# Reading side-chain substitutions at a minibinder interface

The binder covers a patch of strands and loops on a helix-turn-helix transcriptional regulator from Burkholderiaceae. This surface combines nonpolar side chains, accessible backbone and several positively charged arginines.

Target sequence: MSGTSKLDARLSSSCAQYTPVASHIVPEATAINGKHLIDPVLRLPEVLEIVRVGRTTLLKMVKDGTFPQPLHLTARIRVWRLSAVQKFLVSAEGE

Starting minibinder, 91 residues: SLDRAAPELERLAAEGKLSVGDFAERFAAAAGEEPGLSDQQKLERFGETIDRVIARMEAKGLEPHAEAFRELRAIYRDMAREVAEEDRRSQ

Folding the sequences together gives this model.
């Protein structure tokens, strides 16, 4: 459809919206002993705050395989591991 | 599979050998292999297992781990409330 084709033509110019703002924007909620020792799970609103993208954009990134897949605690409940989100942010920073 | 997996995960978590994410992932996978359980039953089993982990961690003085699992427990409690609310709306 025209919207999808238009979006595809715009993706090269809007790839910056998929590029996360790298840095230490993740709250230090689990910095107790080691970064992975606690490794809590996050719900969608918390992930959106950390990655600083919109809901639709994040869910599209999951569908495209650009963002890590969530854990399905039940059929209706999605969570992400903090370590997966952090790994995505580090990889996207490229530094 | 859940009958075998849950006690093992409880033991490992209570010993501080599993992160919250590892515990949640493995428990969810084991529960997914139980198609006869409803979402509500899975949430109840998960909550009961988490409560036992917390109690054992507190008895050992593993406060950072216990606090993290209490946060996971709160997430599951909120989710269970939402499922119950949706069931009420379908009546």
């Amino acid at each position: 459809m025209s919207g999808t084709s238009k979006l595809d033509a715009r993706l090269s110019s809007s790839c910056a919206q998929y590029t996360p703002v790298a840095s230490h924007i993740v709250p230090e909620a689990t910095a107790i002993n080691g970064k992975h020792l606690i490794d809590p799970v996050l719900r969608l609103p918390e992930v959106l705050e950390i990655v600083r993208v919109g809901r639709t954009t994040l869910l599209k990134m999951v569908k495209d395989g650009t963002f890590p897949q969530p854990l399905h605690l039940t059929a209706r409940i999605r969570v992400w591991r903090l370590s997966a989100v952090q790994k995505f942010l580090v990889s996207a920073e490229g530094e | 599979s859940l009958d075998r997996a849950a006690p093992e995960l409880e033991r490992l978590a209570a010993e501080g050998k599993l992160s919250v994410g590892d515990f949640a992932e493995r428990f969810a996978a084991a529960a997914g292999e139980e198609p006869g359980l409803s979402d509500q039953q899975k949430l109840e089993r998960f909550g009961e297992t988490i409560d036992r982990v917390i109690a054992r961690m507190e008895a050992k003085g593993l406060e950072p781990h216990a606090e993290a699992f209490r946060e996971l427990r709160a997430i599951y409690r909120d989710m269970a409330r939402e499922v119950a609310e949706e069931d009420r709306r379908s009546q």

Binder helix 2 forms backbone hydrogen bonds with target loop residues I38 and D39, and salt bridges with target R81 on a strand. Helices 3 and 4 cover target L73, T74 and I77, and helix 4 also reaches target R43 and R76.

All structures and binding changes here are computed, not measured. Each mutant is compared with the parent, meaning the best design so far.

## 1. G21Q

Once G21Q is introduced, the predicted interaction with the target weakens. Binder G21, in helix 2, makes a backbone hydrogen bond with target D39. The mutant cannot be placed reliably, so its contacts are unknown, but such a close backbone approach may leave little room for a side chain.

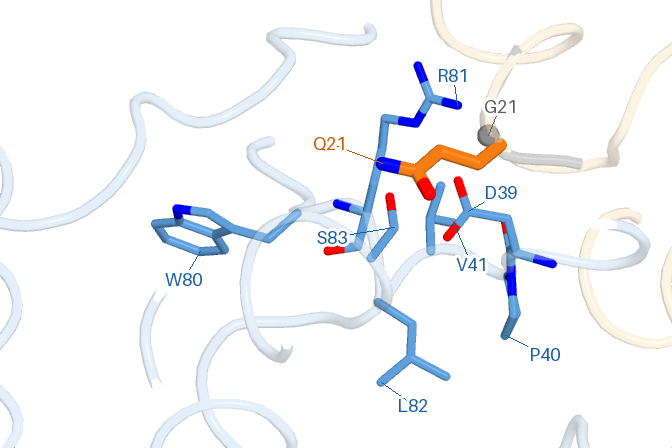
G21Q laid onto the parent's pose near target D39, V41 and R81, with the old side chain gray, the new one orange and target residues blue. Here and below, any dashes link polar atoms that lie close in one sampled model; some don't hold up in repeat predictions, and the text doesn't count them.

## 2. I75M

When I75M is applied, binding is expected to strengthen. Isoleucine at this helix 4 position rests against target R43, while methionine also reaches target V41, plausibly because it is longer and more flexible. Elsewhere, binder D39 gains a hydrogen bond to the backbone of target A75, and binder V83 meets target I77. This mutant becomes the parent.

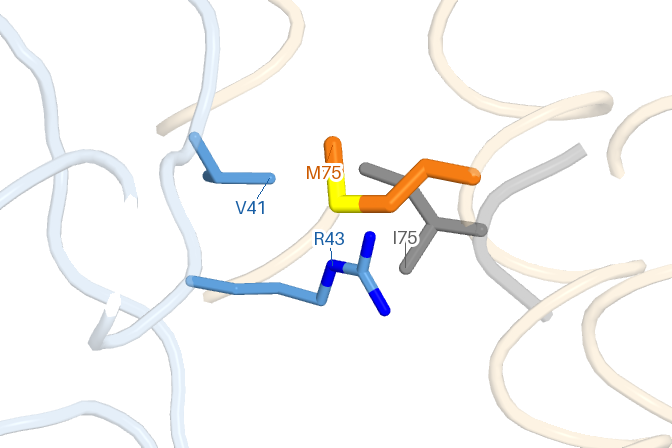
I75M beside target V41 and R43.

## 3. G21M

For this binder, G21M greatly hinders predicted binding. It replaces the glycine whose backbone bonds to target D39, and no dependable model of the complex emerges. Nonpolar methionine shares this result with polar glutamine, suggesting a problem of size more than polarity.

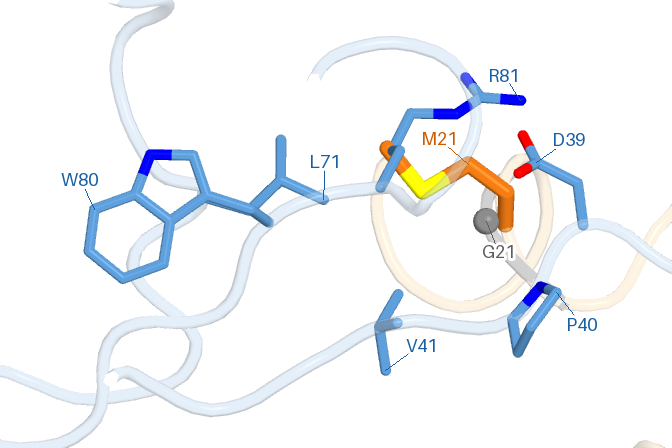
G21M laid onto the parent's pose near target D39, V41 and R81.

## 4. M75V

With M75V, the binder is predicted to hold the target more loosely. Valine still touches target R43 but no longer engages V41, and binder D39 loses its bond to the backbone of target A75. Like isoleucine, valine branches near the backbone and appears to lack methionine's reach.

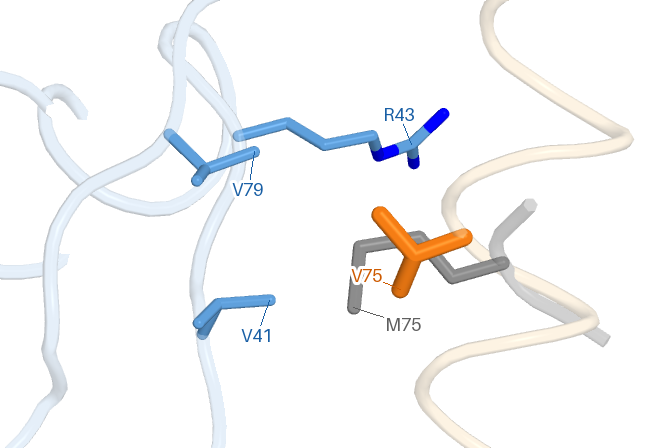
M75V with target V41, R43 and V79.

## 5. K17G

Once K17G is introduced, the modelled interaction persists essentially unaltered. Neither lysine nor glycine at this binder loop position makes lasting contact with the target, which probably explains why the side chain is dispensable. The parent keeps K17.

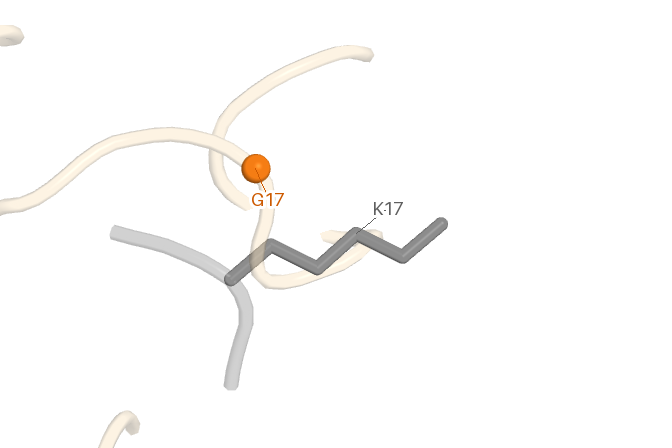
K17G, with no target residue close enough to draw.

## 6. G21Q

When G21Q is applied to the parent carrying M75, binding is expected to weaken sharply. Glycine allows the backbone bond to target D39, whereas glutamine again leaves the binder's placement uncertain. The added contacts on helix 4 apparently cannot compensate for a disturbance on helix 2.

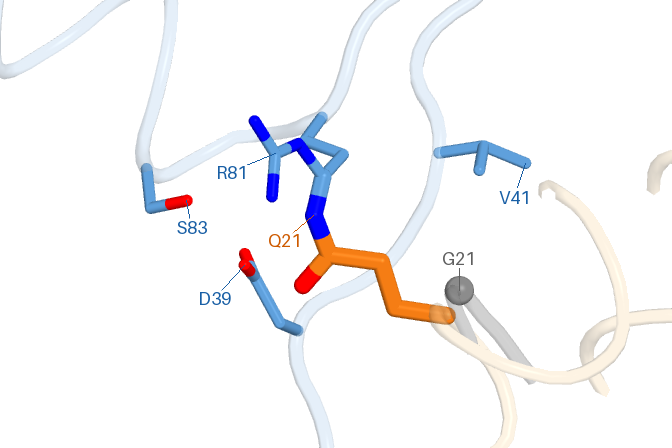
G21Q near target D39, V41, R81 and S83.

## 7. E25P

For this binder, E25P hinders predicted binding. Binder E25, in helix 2, lies against target L71 and forms a salt bridge with target R81. Proline keeps only the L71 contact, and the bond from binder D39 to target A75 also disappears. Besides lacking a charge, proline has no backbone amide hydrogen and may strain the helix.

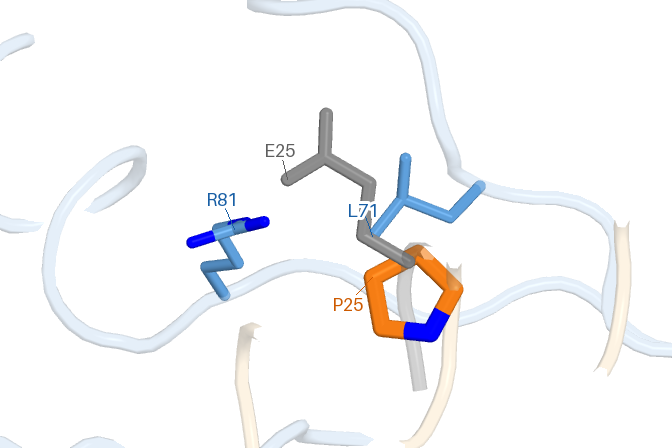
E25P beside target L71 and R81.

## 8. E25M

With E25M, the binder grips the target more loosely in the prediction. Methionine preserves the contact with target L71 but cannot form the salt bridge to R81. Because methionine suits helices well, the missing negative charge is the simplest explanation common to this mutant and the proline one.

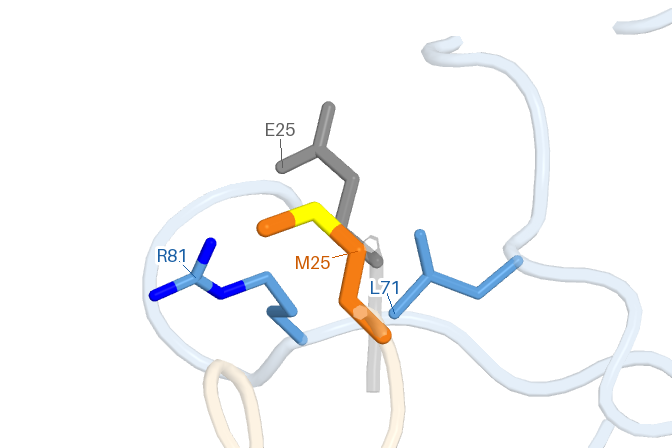
E25M beside target L71 and R81.

## 9. V20W

Once V20W is introduced, the computed interaction weakens. In the parent, V20 of helix 2 nestles against target P40 and V41. Tryptophan spreads over target I38, D39 and P40 but gives up V41. The large ring probably fits this loop less well, even though it touches more of it.

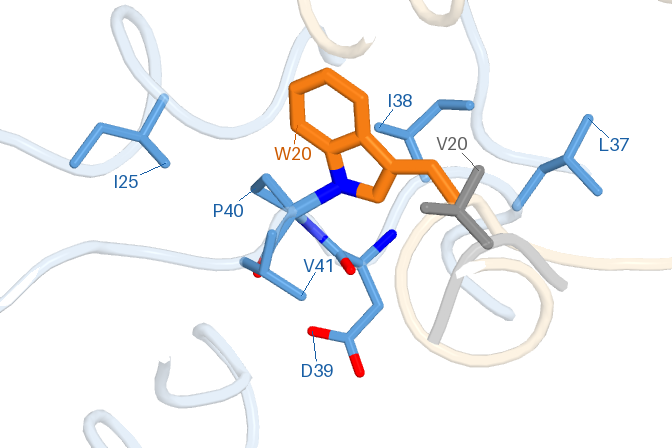
V20W among target I38, D39, P40 and V41.

## 10. V20A

When V20A is applied, binding is expected to weaken. Alanine loses valine's contacts with target P40 and V41 and only grazes target D39. Binder M79 picks up target V79, but binder D39 loses its bond to target A75. Together with the tryptophan result, this suggests that position 20 needs an intermediate size.

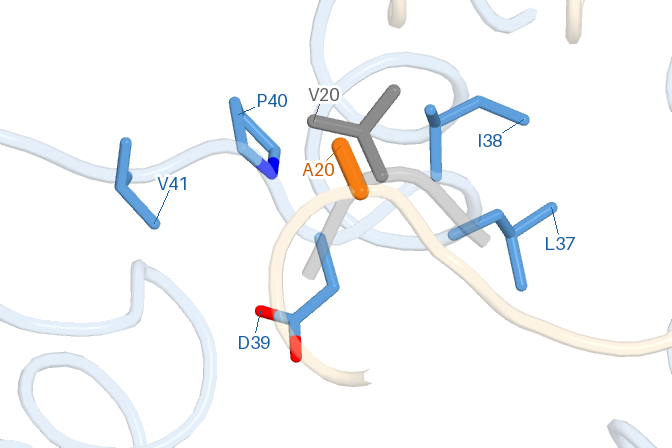
V20A near target D39, P40 and V41.

## 11. F46I

For this binder, F46I is roughly neutral for predicted binding. Both side chains reach from helix 3 to target L73, so an aliphatic group seems to serve as well as the ring. Binder A28 loses target L73, and binder V83 shifts from target I77 to R76, without evident net cost. The parent retains F46.

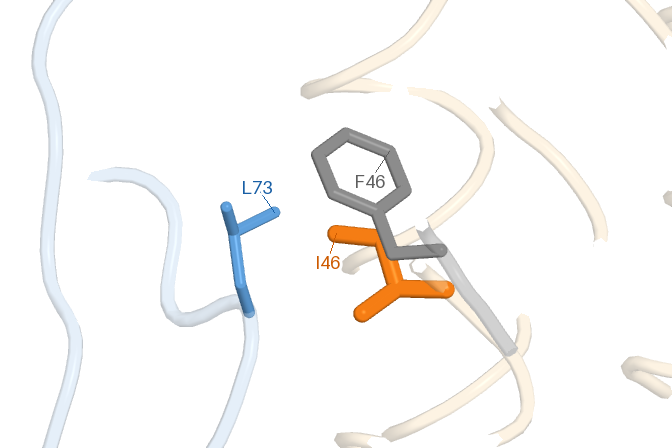
F46I against target L73.

## 12. E44A

With E44A, the binder is predicted to hold the target more tightly. Neither residue at this helix 3 position touches the target consistently, and the only contact change is that binder A28 moves from target L73 to L71. The contacts do not explain the gain, although alanine's preference for helices could contribute. E44A joins I75M in the parent.

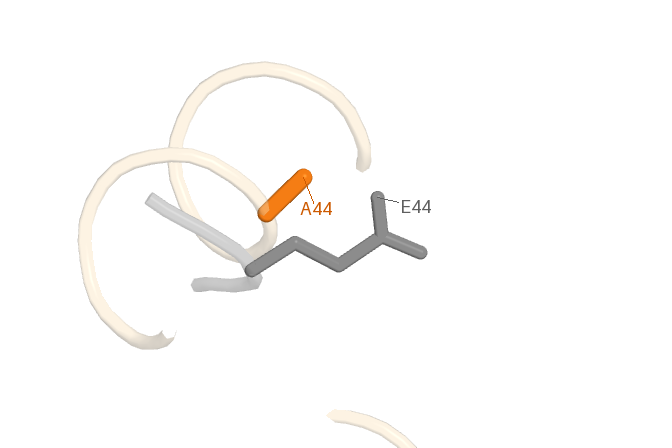
E44A, with no target residue within drawing distance.

## 13. P64E

Once P64E is introduced, the predicted interaction stays much the same. Proline at this helix 4 position only brushes target L37 and I38, and glutamate brushes I38 alone. Binder H65 also loses contact with target L37, suggesting that this edge of the interface contributes little. The substitution is not kept.

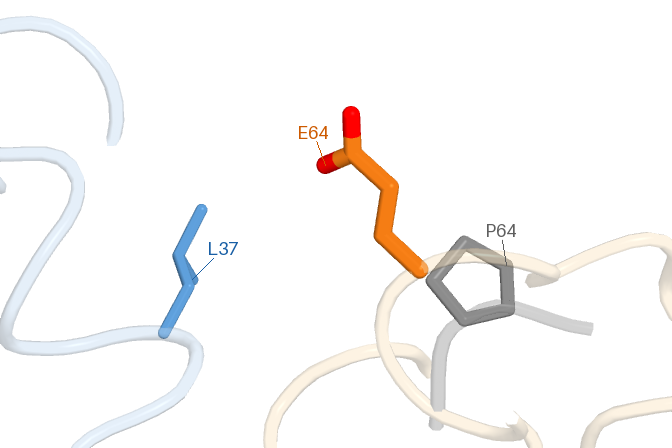
P64E near target L37.

## 14. E25M

When E25M is applied to the parent that now includes A44, binding is expected to weaken greatly. Contact with target L71 again survives while the R81 salt bridge vanishes. This time binder V20 also loses target V41, and binder D39 loses its bonds to the backbone of target A75 and R76, although binder A28 regains target L73. The salt bridge may help seat the wider interface.

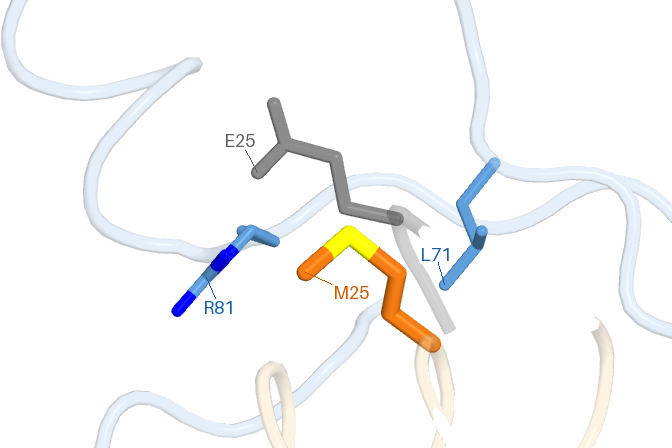
E25M with target L71 and R81.

## 15. H65M

For this binder, H65M is computed to be about neutral for binding. Histidine in helix 4 leans on target L37, and methionine extends that contact to I38. Extra nonpolar contact at this edge seems to be worth little, and H65 stays.

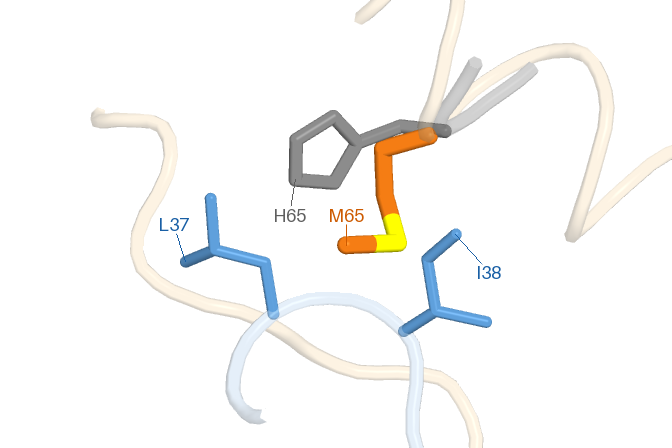
H65M beside target L37 and I38.

## 16. D39V

With D39V, the binder is expected to bind more loosely. The binder's own D39, in helix 3, touches target T74 and R76, accepts hydrogen bonds from the backbone of A75 and R76, and pairs with the charge of R76. Valine keeps the packing but none of the polar bonds, the likely cause of the decline. Binder H65 also loses target L37, and binder A28 trades target L71 for L73.

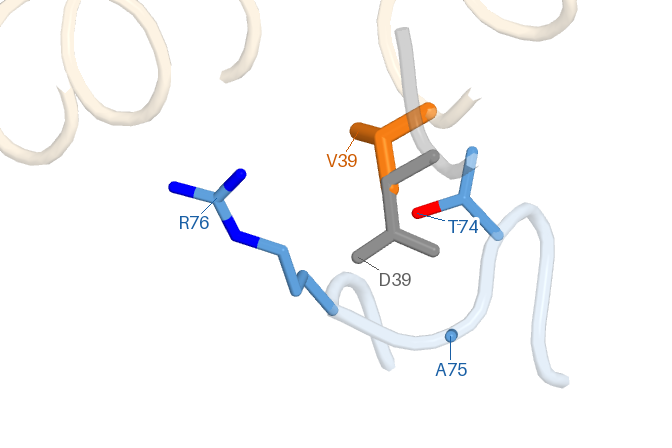
Binder D39V beside target T74, A75 and R76.

## 17. Y76N

Once Y76N is introduced, the predicted interaction strengthens. Binder Y76, in helix 4, touches target L73 in the starting design but has no persistent target contact in the current parent, and neither does asparagine. Binder A28 moves from target L71 to L73, and binder D39 loses its bond to the backbone of target R76. These shifts offer no clear reason for the gain. Y76N is carried forward.

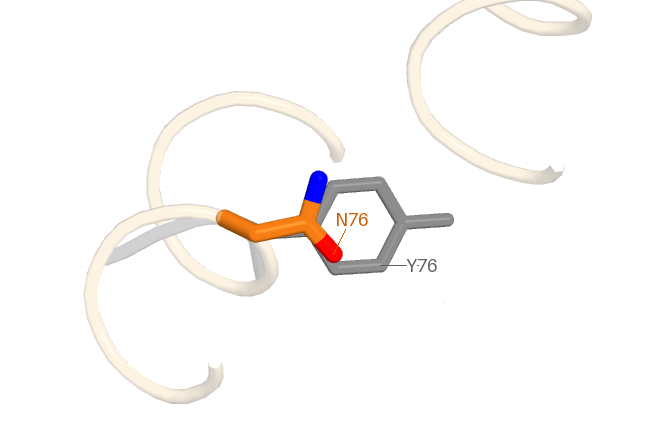
Binder Y76N, with no target residue near enough to show.

## 18. P64E

When P64E is applied to this new parent, binding is expected to remain about the same. Proline and glutamate each just skim target I38, again consistent with a peripheral position. The parent keeps P64.

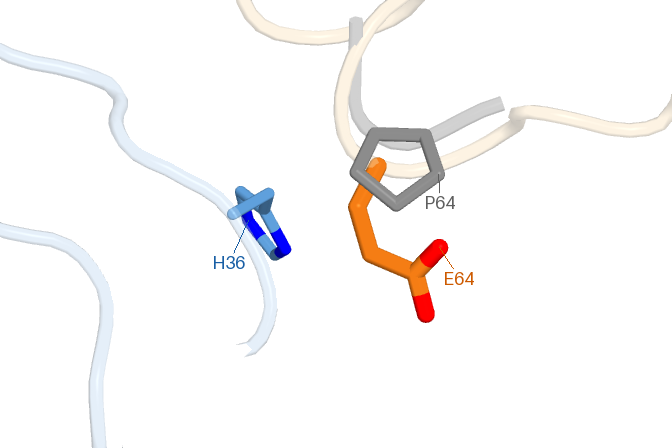
P64E near target H36.

## 19. M75Y

For this binder, M75Y severely hinders predicted binding. Tyrosine retains methionine's contacts with target V41 and R43, adds L42, and forms hydrogen bonds to target E46 and the R43 backbone. These added contacts do not account for the loss. The rigid ring may be hard to accommodate, or burying its hydroxyl may cost more than the new bonds return. M75 stays.

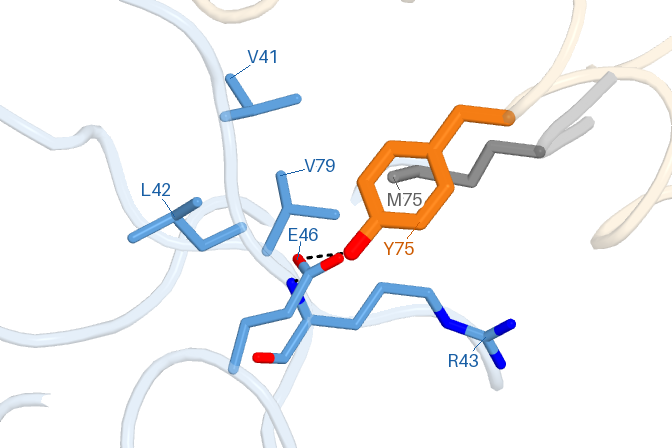
M75Y among target V41, L42, R43 and E46.

## What this target wants from a binder

The best design carries I75M+E44A+Y76N. It is predicted to bind far better than the starting design, and its interface is modelled with confidence.

Final sequence: SLDRAAPELERLAAEGKLSVGDFAERFAAAAGEEPGLSDQQKLARFGETIDRVIARMEAKGLEPHAEAFRELRAMNRDMAREVAEEDRRSQ

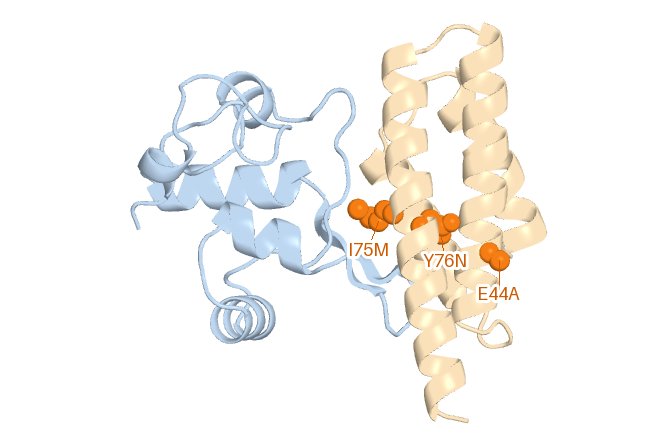
The final complex, with the target pale blue, the binder pale orange and the side chains of I75M+E44A+Y76N as orange spheres.

The predictions favor a close fit between binder helix 2 and the target loop from I38 to V41. That means glycine at binder position 21, where glutamine and methionine are both costly, and a medium-sized nonpolar residue at 20, where valine outranks alanine and tryptophan.

They also favor acidic residues facing the target's arginines. Binder E25 pairs with target R81 and binder D39 with target R76, and uncharged replacements at either position weaken computed binding. Binder D22, E82, E86 and D87 form further salt bridges in the final model, though no mutant tests them.

At binder position 75, the preference is for long, flexible methionine spanning target V41 and R43, over shorter branched residues or bulky tyrosine. Alanine at 44 and asparagine at 76 are favored without steady target contact, while binder positions 17, 46, 64 and 65 tolerate the substitutions tried. Overall, the predictions argue against crowding the backbone contact, removing the charges at 25 and 39, or adding bulk merely to touch more of the target.